# Mutating a minibinder against a Ponticaulis transcriptional regulator

The target was a transcriptional regulator from Ponticaulis.

Target sequence: MTSVDKYTIELEKTLKGFSALAQDTRLRTFCLLMKAGPDGLPAGKIANTLDVTPNKLTAHLNVLTDADLLNVERQGRNMIYSVNRDEIATLMRRFTENCCEGAPECAGELVSEA

Starting minibinder: MARRLRRRYRRLLRFARKMMRVLARIFRSGGEVSPEEREALRELFEELARDPELQREMREVAPVEDDPASEGEAFAERMLAALQ

In silico complex, binder last:
């Protein structure tokens, strides 16, 4: 794998992470889990709180988890979802490095306010 | 190679810069969405819903089961309803 391929992969990962958050239900899910803190919430609680059908929510949770934005842990019969805090910092860094090319205003707003 | 992707996804990148500014503030607040941030998100999701080329670019990088444009329109409608 060449260094050129590395930059291409990093940009694609950045856009995929952003696109995972650029949808109403997924963004609301993510914000809800941010507020819930490290303990997270089971999918049923998320669906009830957001008034979303379980099937639709499951698809959205898979998108967020596949983008590494959520952690999922089995606790007995429940799947508990929580925010992957390290990946949020990584996404912001990747976005600054790969998507703000030549735009200091963009980088300053994303990095300095972290 | 990365310059080719930036040209290919110029519309998505421009949109992403705008939305990430709002998201960064929300993430720093621990997920709390202010009325100002809610309005900014409403406008951004309406922009997404009205832009088929942007929608196409987004689907290319993150294929999803649900149509992002449909979900964007639903978000805007929910925001409008909450203002009543």
């Amino acid at each position: 794998m060449t260094s050129v391929d590395k930059y291409t992969i990093e940009l694609e990962k950045t856009l995929k992470g952003f696109s995972a958050l650029a949808q109403d239900t997924r963004l609301r899910t993510f914000c809800l889990l941010m507020k819930a803190g490290p303990d997270g919430l089971p999918a049923g609680k998320i669906a009830n709180t957001l008034d979303v059908t379980p099937n639709k929510l499951t698809a959205h949770l898979n998108v967020l988890t596949d983008a590494d934005l959520l952690n999922v842990e089995r606790q007995g019969r429940n799947m508990i979802y929580s925010v992957n805090r390290d990946e949020i910092a990584t996404l912001m860094r990747r976005f600054t490095e790969n998507c703000c090319e030549g735009a200091p205003e963009c980088a300053g707003e994303l990095v300095s306010e972290a | 190679m990365a310059r080719r992707l930036r040209r290919r996804y110029r519309r998505l990148l421009r949109f992403a810069r705008k939305m990430m500014r709002v998201l960064a503030r929300i993430f720093r607040s621990g997920g709390e969405v202010s009325p100002e941030e809610r309005e900014a998100l409403r406008e951004l999701f309406e922009e997404l819903a009205r832009d088929p080329e942007l929608q196409r670019e987004m689907r290319e990088v993150a294929p999803v089961e649900d149509d992002p444009a449909s979900e964007g329109e639903a978000f805007a409608e929910r925001m409008l309803a909450a203002l009543q």

Every structure and outcome here was computed, and no affinity was measured.

## Round 1: M20V+E71Q+R78Y

Once M20V+E71Q+R78Y was introduced, the predicted interaction weakened sharply. Binder M20 had packed against target F18, M92 and F95, while E71 hydrogen-bonded to target Q23 and R78 formed a salt bridge with target D24. The variant could not be docked reliably, leaving the cause unresolved.

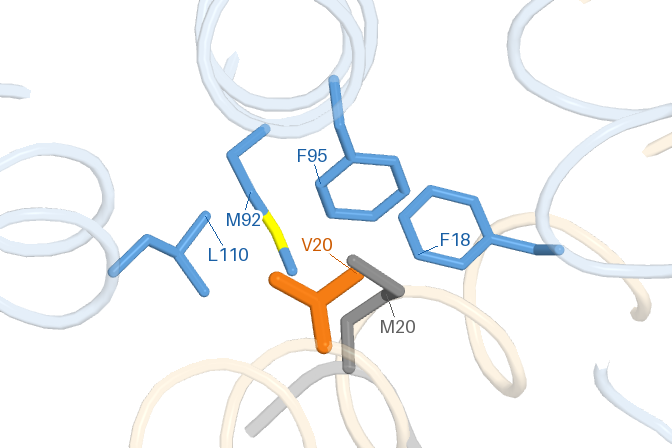
M20V beside target F18, M92 and F95, with the old side chain gray, the new one orange and target residues blue. Here and below, any dashes link polar atoms that lie close in one sampled model; only those that persist from model to model count as bonds in the text.

## Round 2: L12M

I'd call L12M neutral for predicted binding. Methionine, similarly hydrophobic, lay against target L15 and F18 just as leucine had. The baseline stayed.

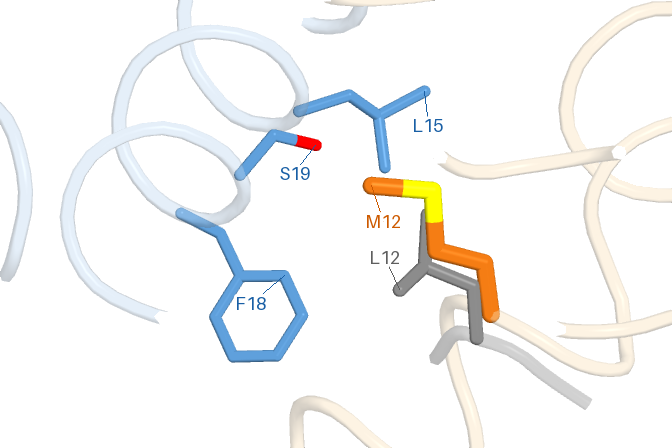
L12M with target L15, F18 and S19.

## Round 3: R6E+L12Y+E32I

After R6E+L12Y+E32I, predicted affinity was much lower. Binder R6 had paired with target E101 and hydrogen-bonded to the target's N98 backbone; glutamate traded these for a hydrogen bond to target Y7. Binder Y12 added hydrogen bonds to target L15 and S19, and I32 lost a marginal contact with target K35. I suspect the charge reversal, though it was not isolated.

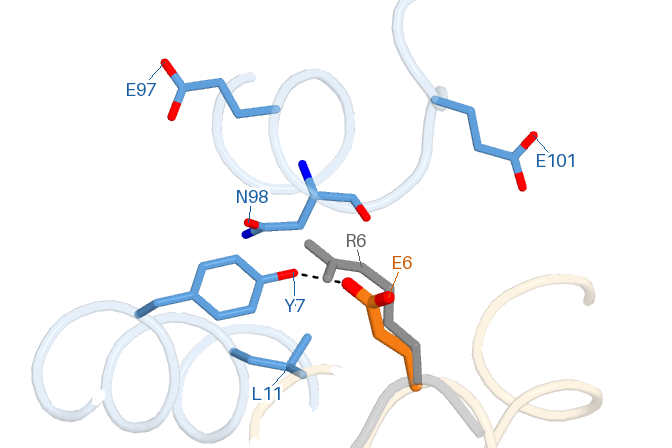
R6E with target Y7, N98 and E101.

## Round 4: L5Y+R6N+E32R

The L5Y+R6N+E32R variant, modelled with the target, seemed a far weaker binder. Binder Y5 kept leucine's contacts with target T8, L11 and E12 and added L15, while R32 found no stable partner. Binder N6, short and uncharged, only grazed target Y7 and L11, so the lost salt bridge was again a suspect.

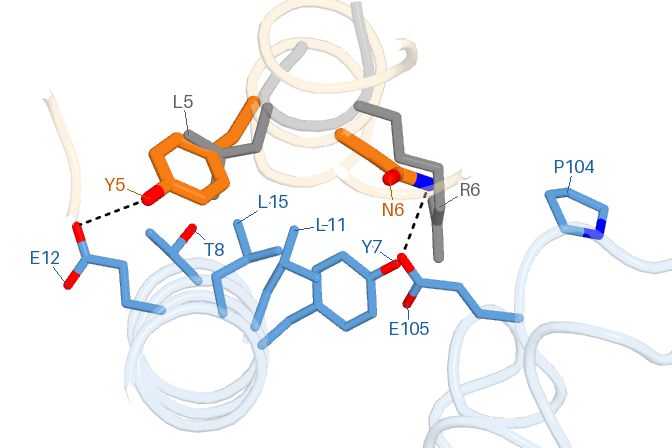
L5Y and R6N with target Y7, T8, L11, E12 and L15.

## Round 5: R28K

Predicted binding with R28K held. Binder R28, on helix 2, had only brushed target E113 and A114, and lysine kept the charge without any lasting contact. The baseline was unchanged.

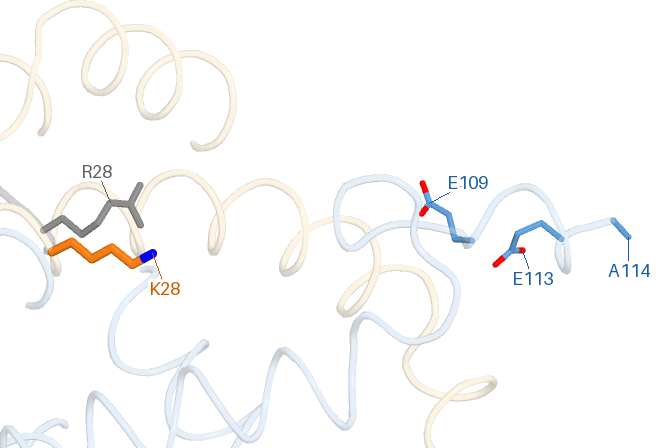
R28K near target E113 and A114.

## Round 6: G31Y

Set against the baseline, G31Y was far inferior in predicted binding. This binder loop glycine had sat just off target C31, M34 and K35, and the mutant gave no trustworthy complex. The loop may need glycine's flexibility or lack room for a ring.

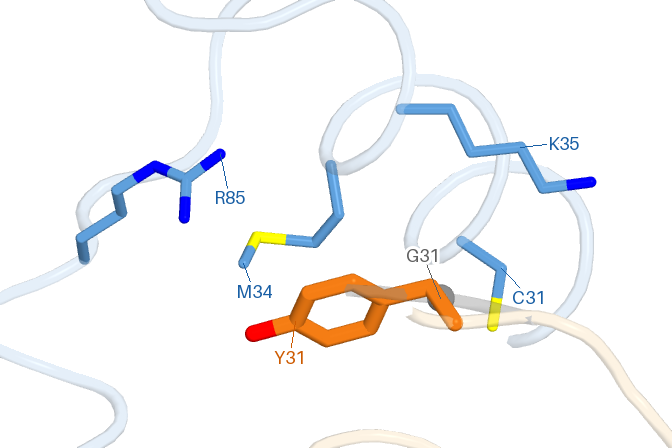
G31Y beside target C31, M34 and K35.

## Round 7: L12N+M20V+E71Y

With L12N+M20V+E71Y in place, the modelled interaction weakened. Binder N12 let go of target F18, and Y71 lost the hydrogen bond to target Q23. In the shifted pose, binder V20 still reached target F18, M92 and F95, so valine did not by itself preclude docking.

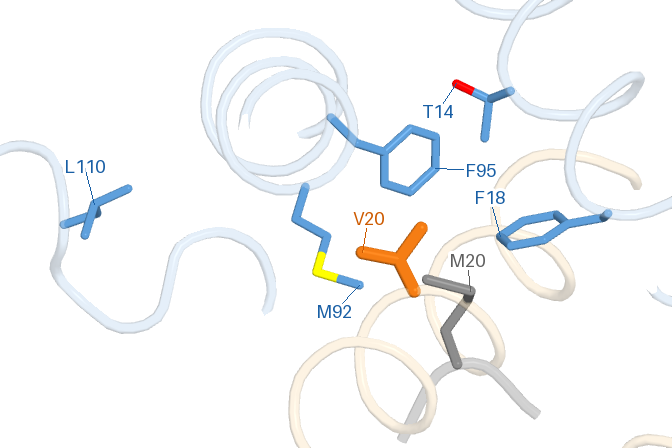
M20V with target F18, M92, F95 and L110.

## Round 8: A2I+G30F+G31Y

I'd call A2I+G30F+G31Y a heavy loser for predicted binding. Binder A2 had lightly touched target Y7, T8 and L11, and G30 had made a backbone hydrogen bond with target K35. No credible pose emerged, which G31Y had already managed alone.

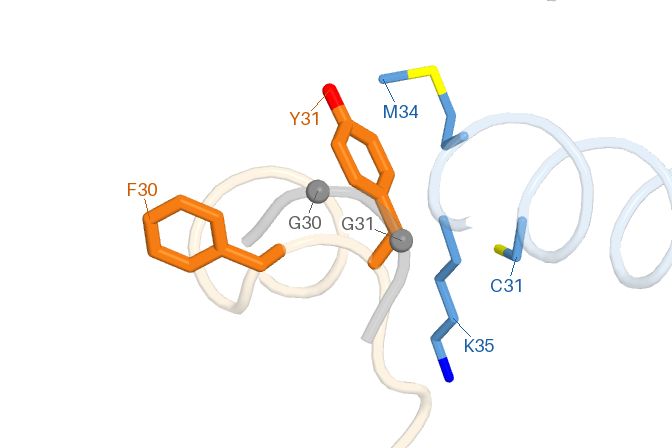
G30F and G31Y beside target C31, M34 and K35.

## Round 9: R28Q

After R28Q, predicted affinity was higher, and this became the baseline. Glutamine made no steady contact where arginine had skimmed target E113 and A114. Elsewhere, binder R6 and L13 gained target L11, though R6 lost its bond to target N98. Since lysine had been neutral, shedding the charge may have helped, but the local contacts don't explain it.

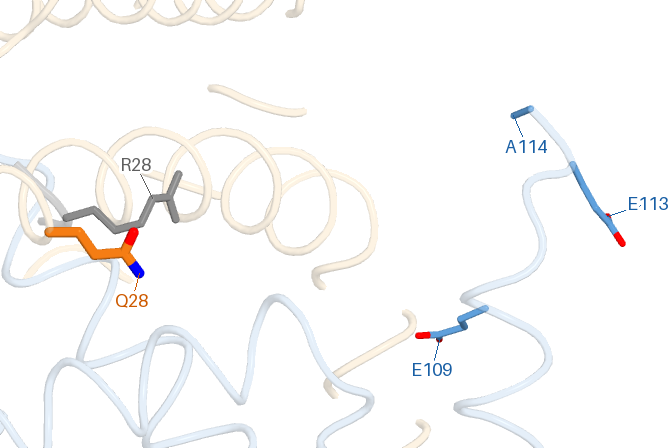
R28Q near target E109, E113 and A114.

## Round 10: L5A+F27H+D66S

Modelled with the target, L5A+F27H+D66S appeared a much weaker binder. Binder L5 had packed on target L11, F27 had nestled among target F30, M34, I88 and M92, and D66 had paired with target R26. Each replacement removed hydrophobic surface or charge, and with no dependable pose I can't apportion blame.

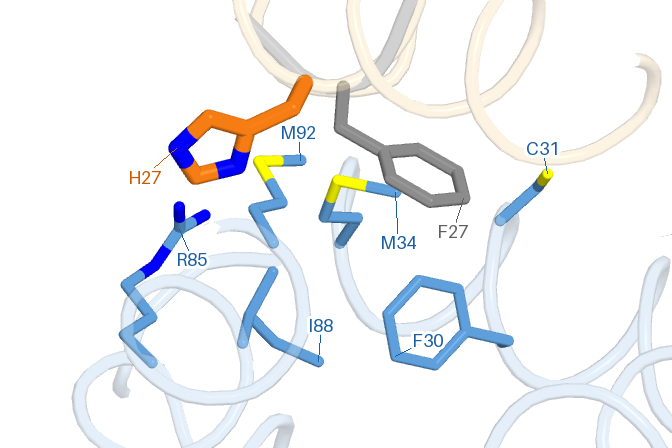
F27H among target F30, M34, I88 and M92.

## Round 11: M20R

Predicted binding with M20R worsened. Arginine kept target F18, M92 and F95 and gained a salt bridge with target E109, but lost methionine's contacts with target L21 and L91 as the pose moved. The ion pair probably could not repay putting a charge in so hydrophobic a site.

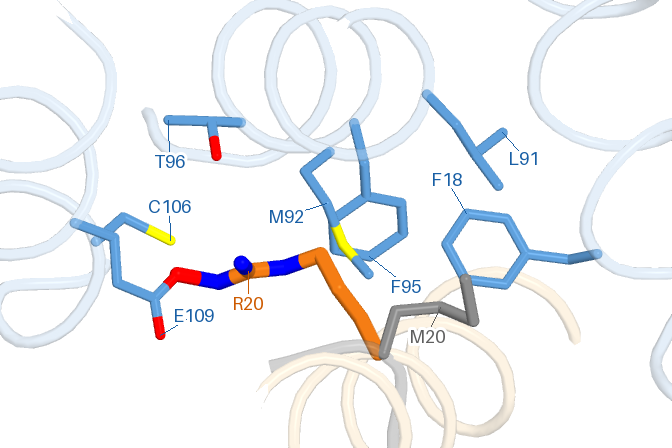
M20R with target F18, L91, M92, F95 and E109.

## Round 12: L13F+E77D+A82E

Compared with the baseline, L13F+E77D+A82E was inferior in computed binding. Binder F13 kept target L11 and L15 and added C99, while position 77 stayed out of contact. Binder A82 had packed against target D24 and R28, but glutamate engaged neither. The pose shifted too, obscuring which mutation mattered.

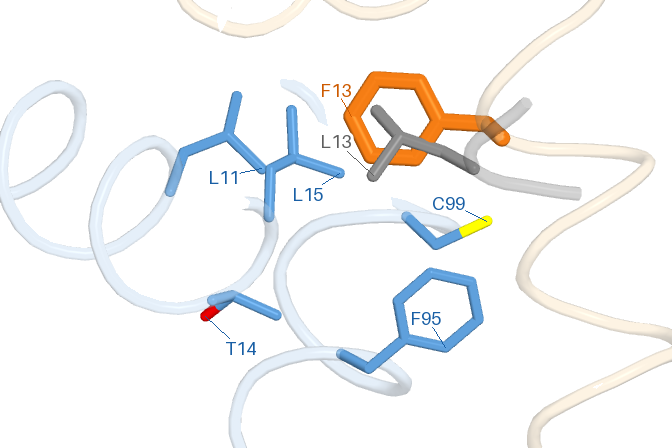
L13F with target L11, L15, F95 and C99.

## Round 13: A2M+L12Y+D66W

Once A2M+L12Y+D66W went in, the predicted interaction weakened greatly. Binder A2 had contacted target Y7 and T8, L12 had rested on target F18, and D66 had paired with target R26. All three grew bulkier and the aspartate's charge vanished, but there was no reliable complex to inspect.

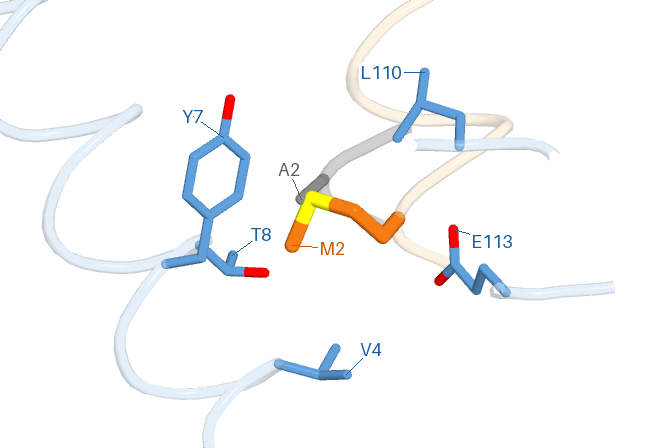
A2M near target V4, Y7 and T8.

## Round 14: R21Q

I'd call R21Q a loser for predicted binding. Binder R21 had no steady partner in this baseline, and glutamine merely grazed target L110 in a shifted pose. Arginine had paired with target E109 in the starting design, so its charge may still have mattered near that acidic stretch.

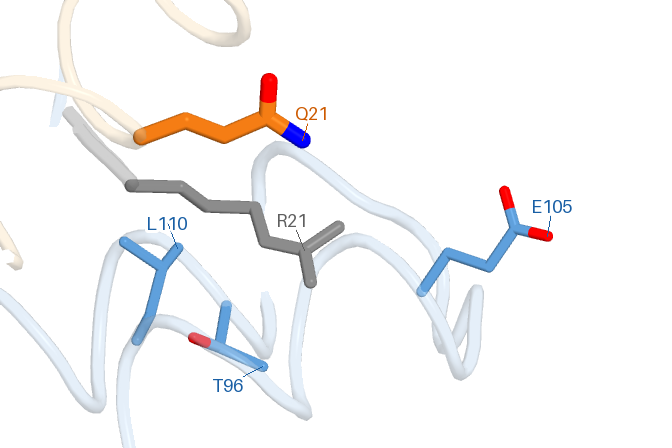
R21Q near target E105 and L110.

## Round 15: A82D

After A82D, computed affinity was higher, making this the new baseline. Where alanine on the binder's helix 5 had simply packed against target D24 and R28, aspartate formed a salt bridge with target R28 and touched target L50. The pose shifted, bringing binder M19 and F45 onto target A22. Glutamate had made no such bridge in round 12, so the shorter reach may fit better, although other mutations clouded that comparison.

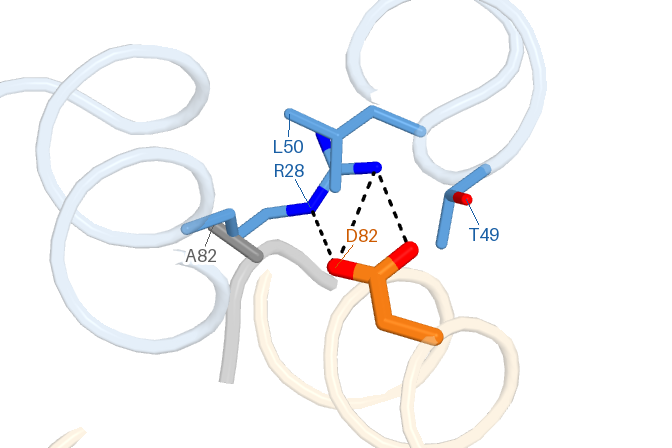
A82D with target R28, T49 and L50, with the old binder laid onto the new pose.

## Round 16: L13F+M19Q+A62L

The modelled L13F+M19Q+A62L variant seemed a stronger binder and became the baseline. Binder F13 added target F95 to its contacts with L11 and L15. Binder Q19 lost methionine's contact with target A22 but hydrogen-bonded to the backbone of target F18 and L21. In a binder loop, L62 spread across target K16, S19, A20 and V63, where alanine had scarcely reached S19. Each is a plausible contributor, but none was tested alone.

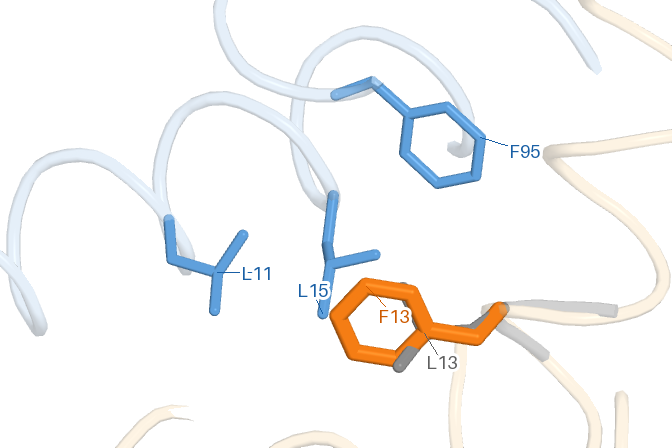
L13F with target L11, L15 and F95.

## Round 17: L12F

Predicted binding with L12F worsened. The ring added target F18 and S19 to leucine's contact with L15, yet binder F15 and L48 lost target A22, and binder R21 lost its packing on target E109. Since methionine had been tolerated earlier, I suspect the rigid ring disturbed neighbouring packing.

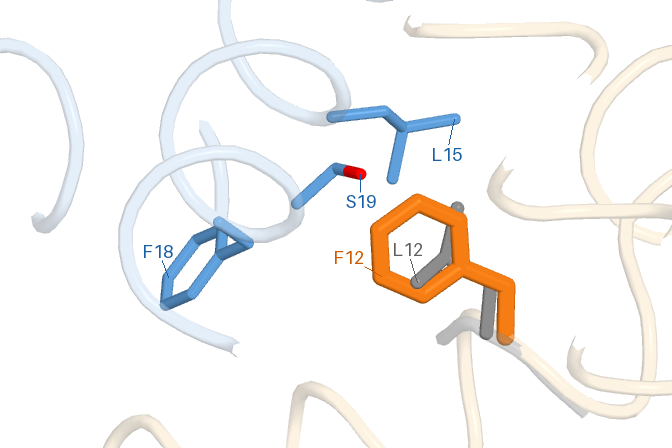
L12F with target L15, F18 and S19.

## The final design

The best design came from round 16. It carried L13F+M19Q+R28Q+A62L+A82D, had a confidently modelled interface, and was predicted to bind far better than the start.

Final sequence: MARRLRRRYRRLFRFARKQMRVLARIFQSGGEVSPEEREALRELFEELARDPELQREMREVLPVEDDPASEGEAFAERMLADLQ

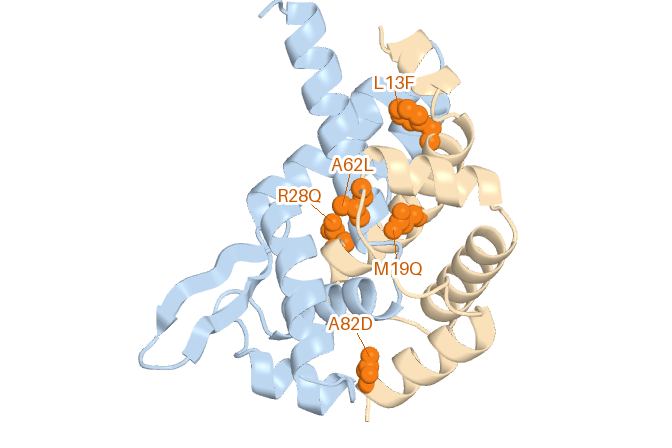
The final complex, with the target pale blue, the binder pale orange and side chains that differ from the start as orange spheres.

## What this target wants

The predictions favor a hydrophobic core on the binder's helix 2: F13, A16 and M20 covering target L11, L15, F18, M92 and F95, and F27 against target M34 and I88. Binder F45 and L62 extend that packing to target L27 and V63, while Q19 supplies an amide for the target backbone at F18 and L21.

Around this core, they favor complementary charges: binder R6 and R21 facing target E101 and E109, and binder D66 and D82 facing target R26 and R28. At binder position 28, neutral glutamine did better than either basic residue.

On the binder, they argue against arginine at 20, glutamine at 21, an aromatic ring at 12, where leucine or methionine served, and tyrosine in place of G31. Replacing R6, F27 or D66 also looked costly, though only in combinations. Extra contacts at a mutated residue were not enough when packing elsewhere suffered.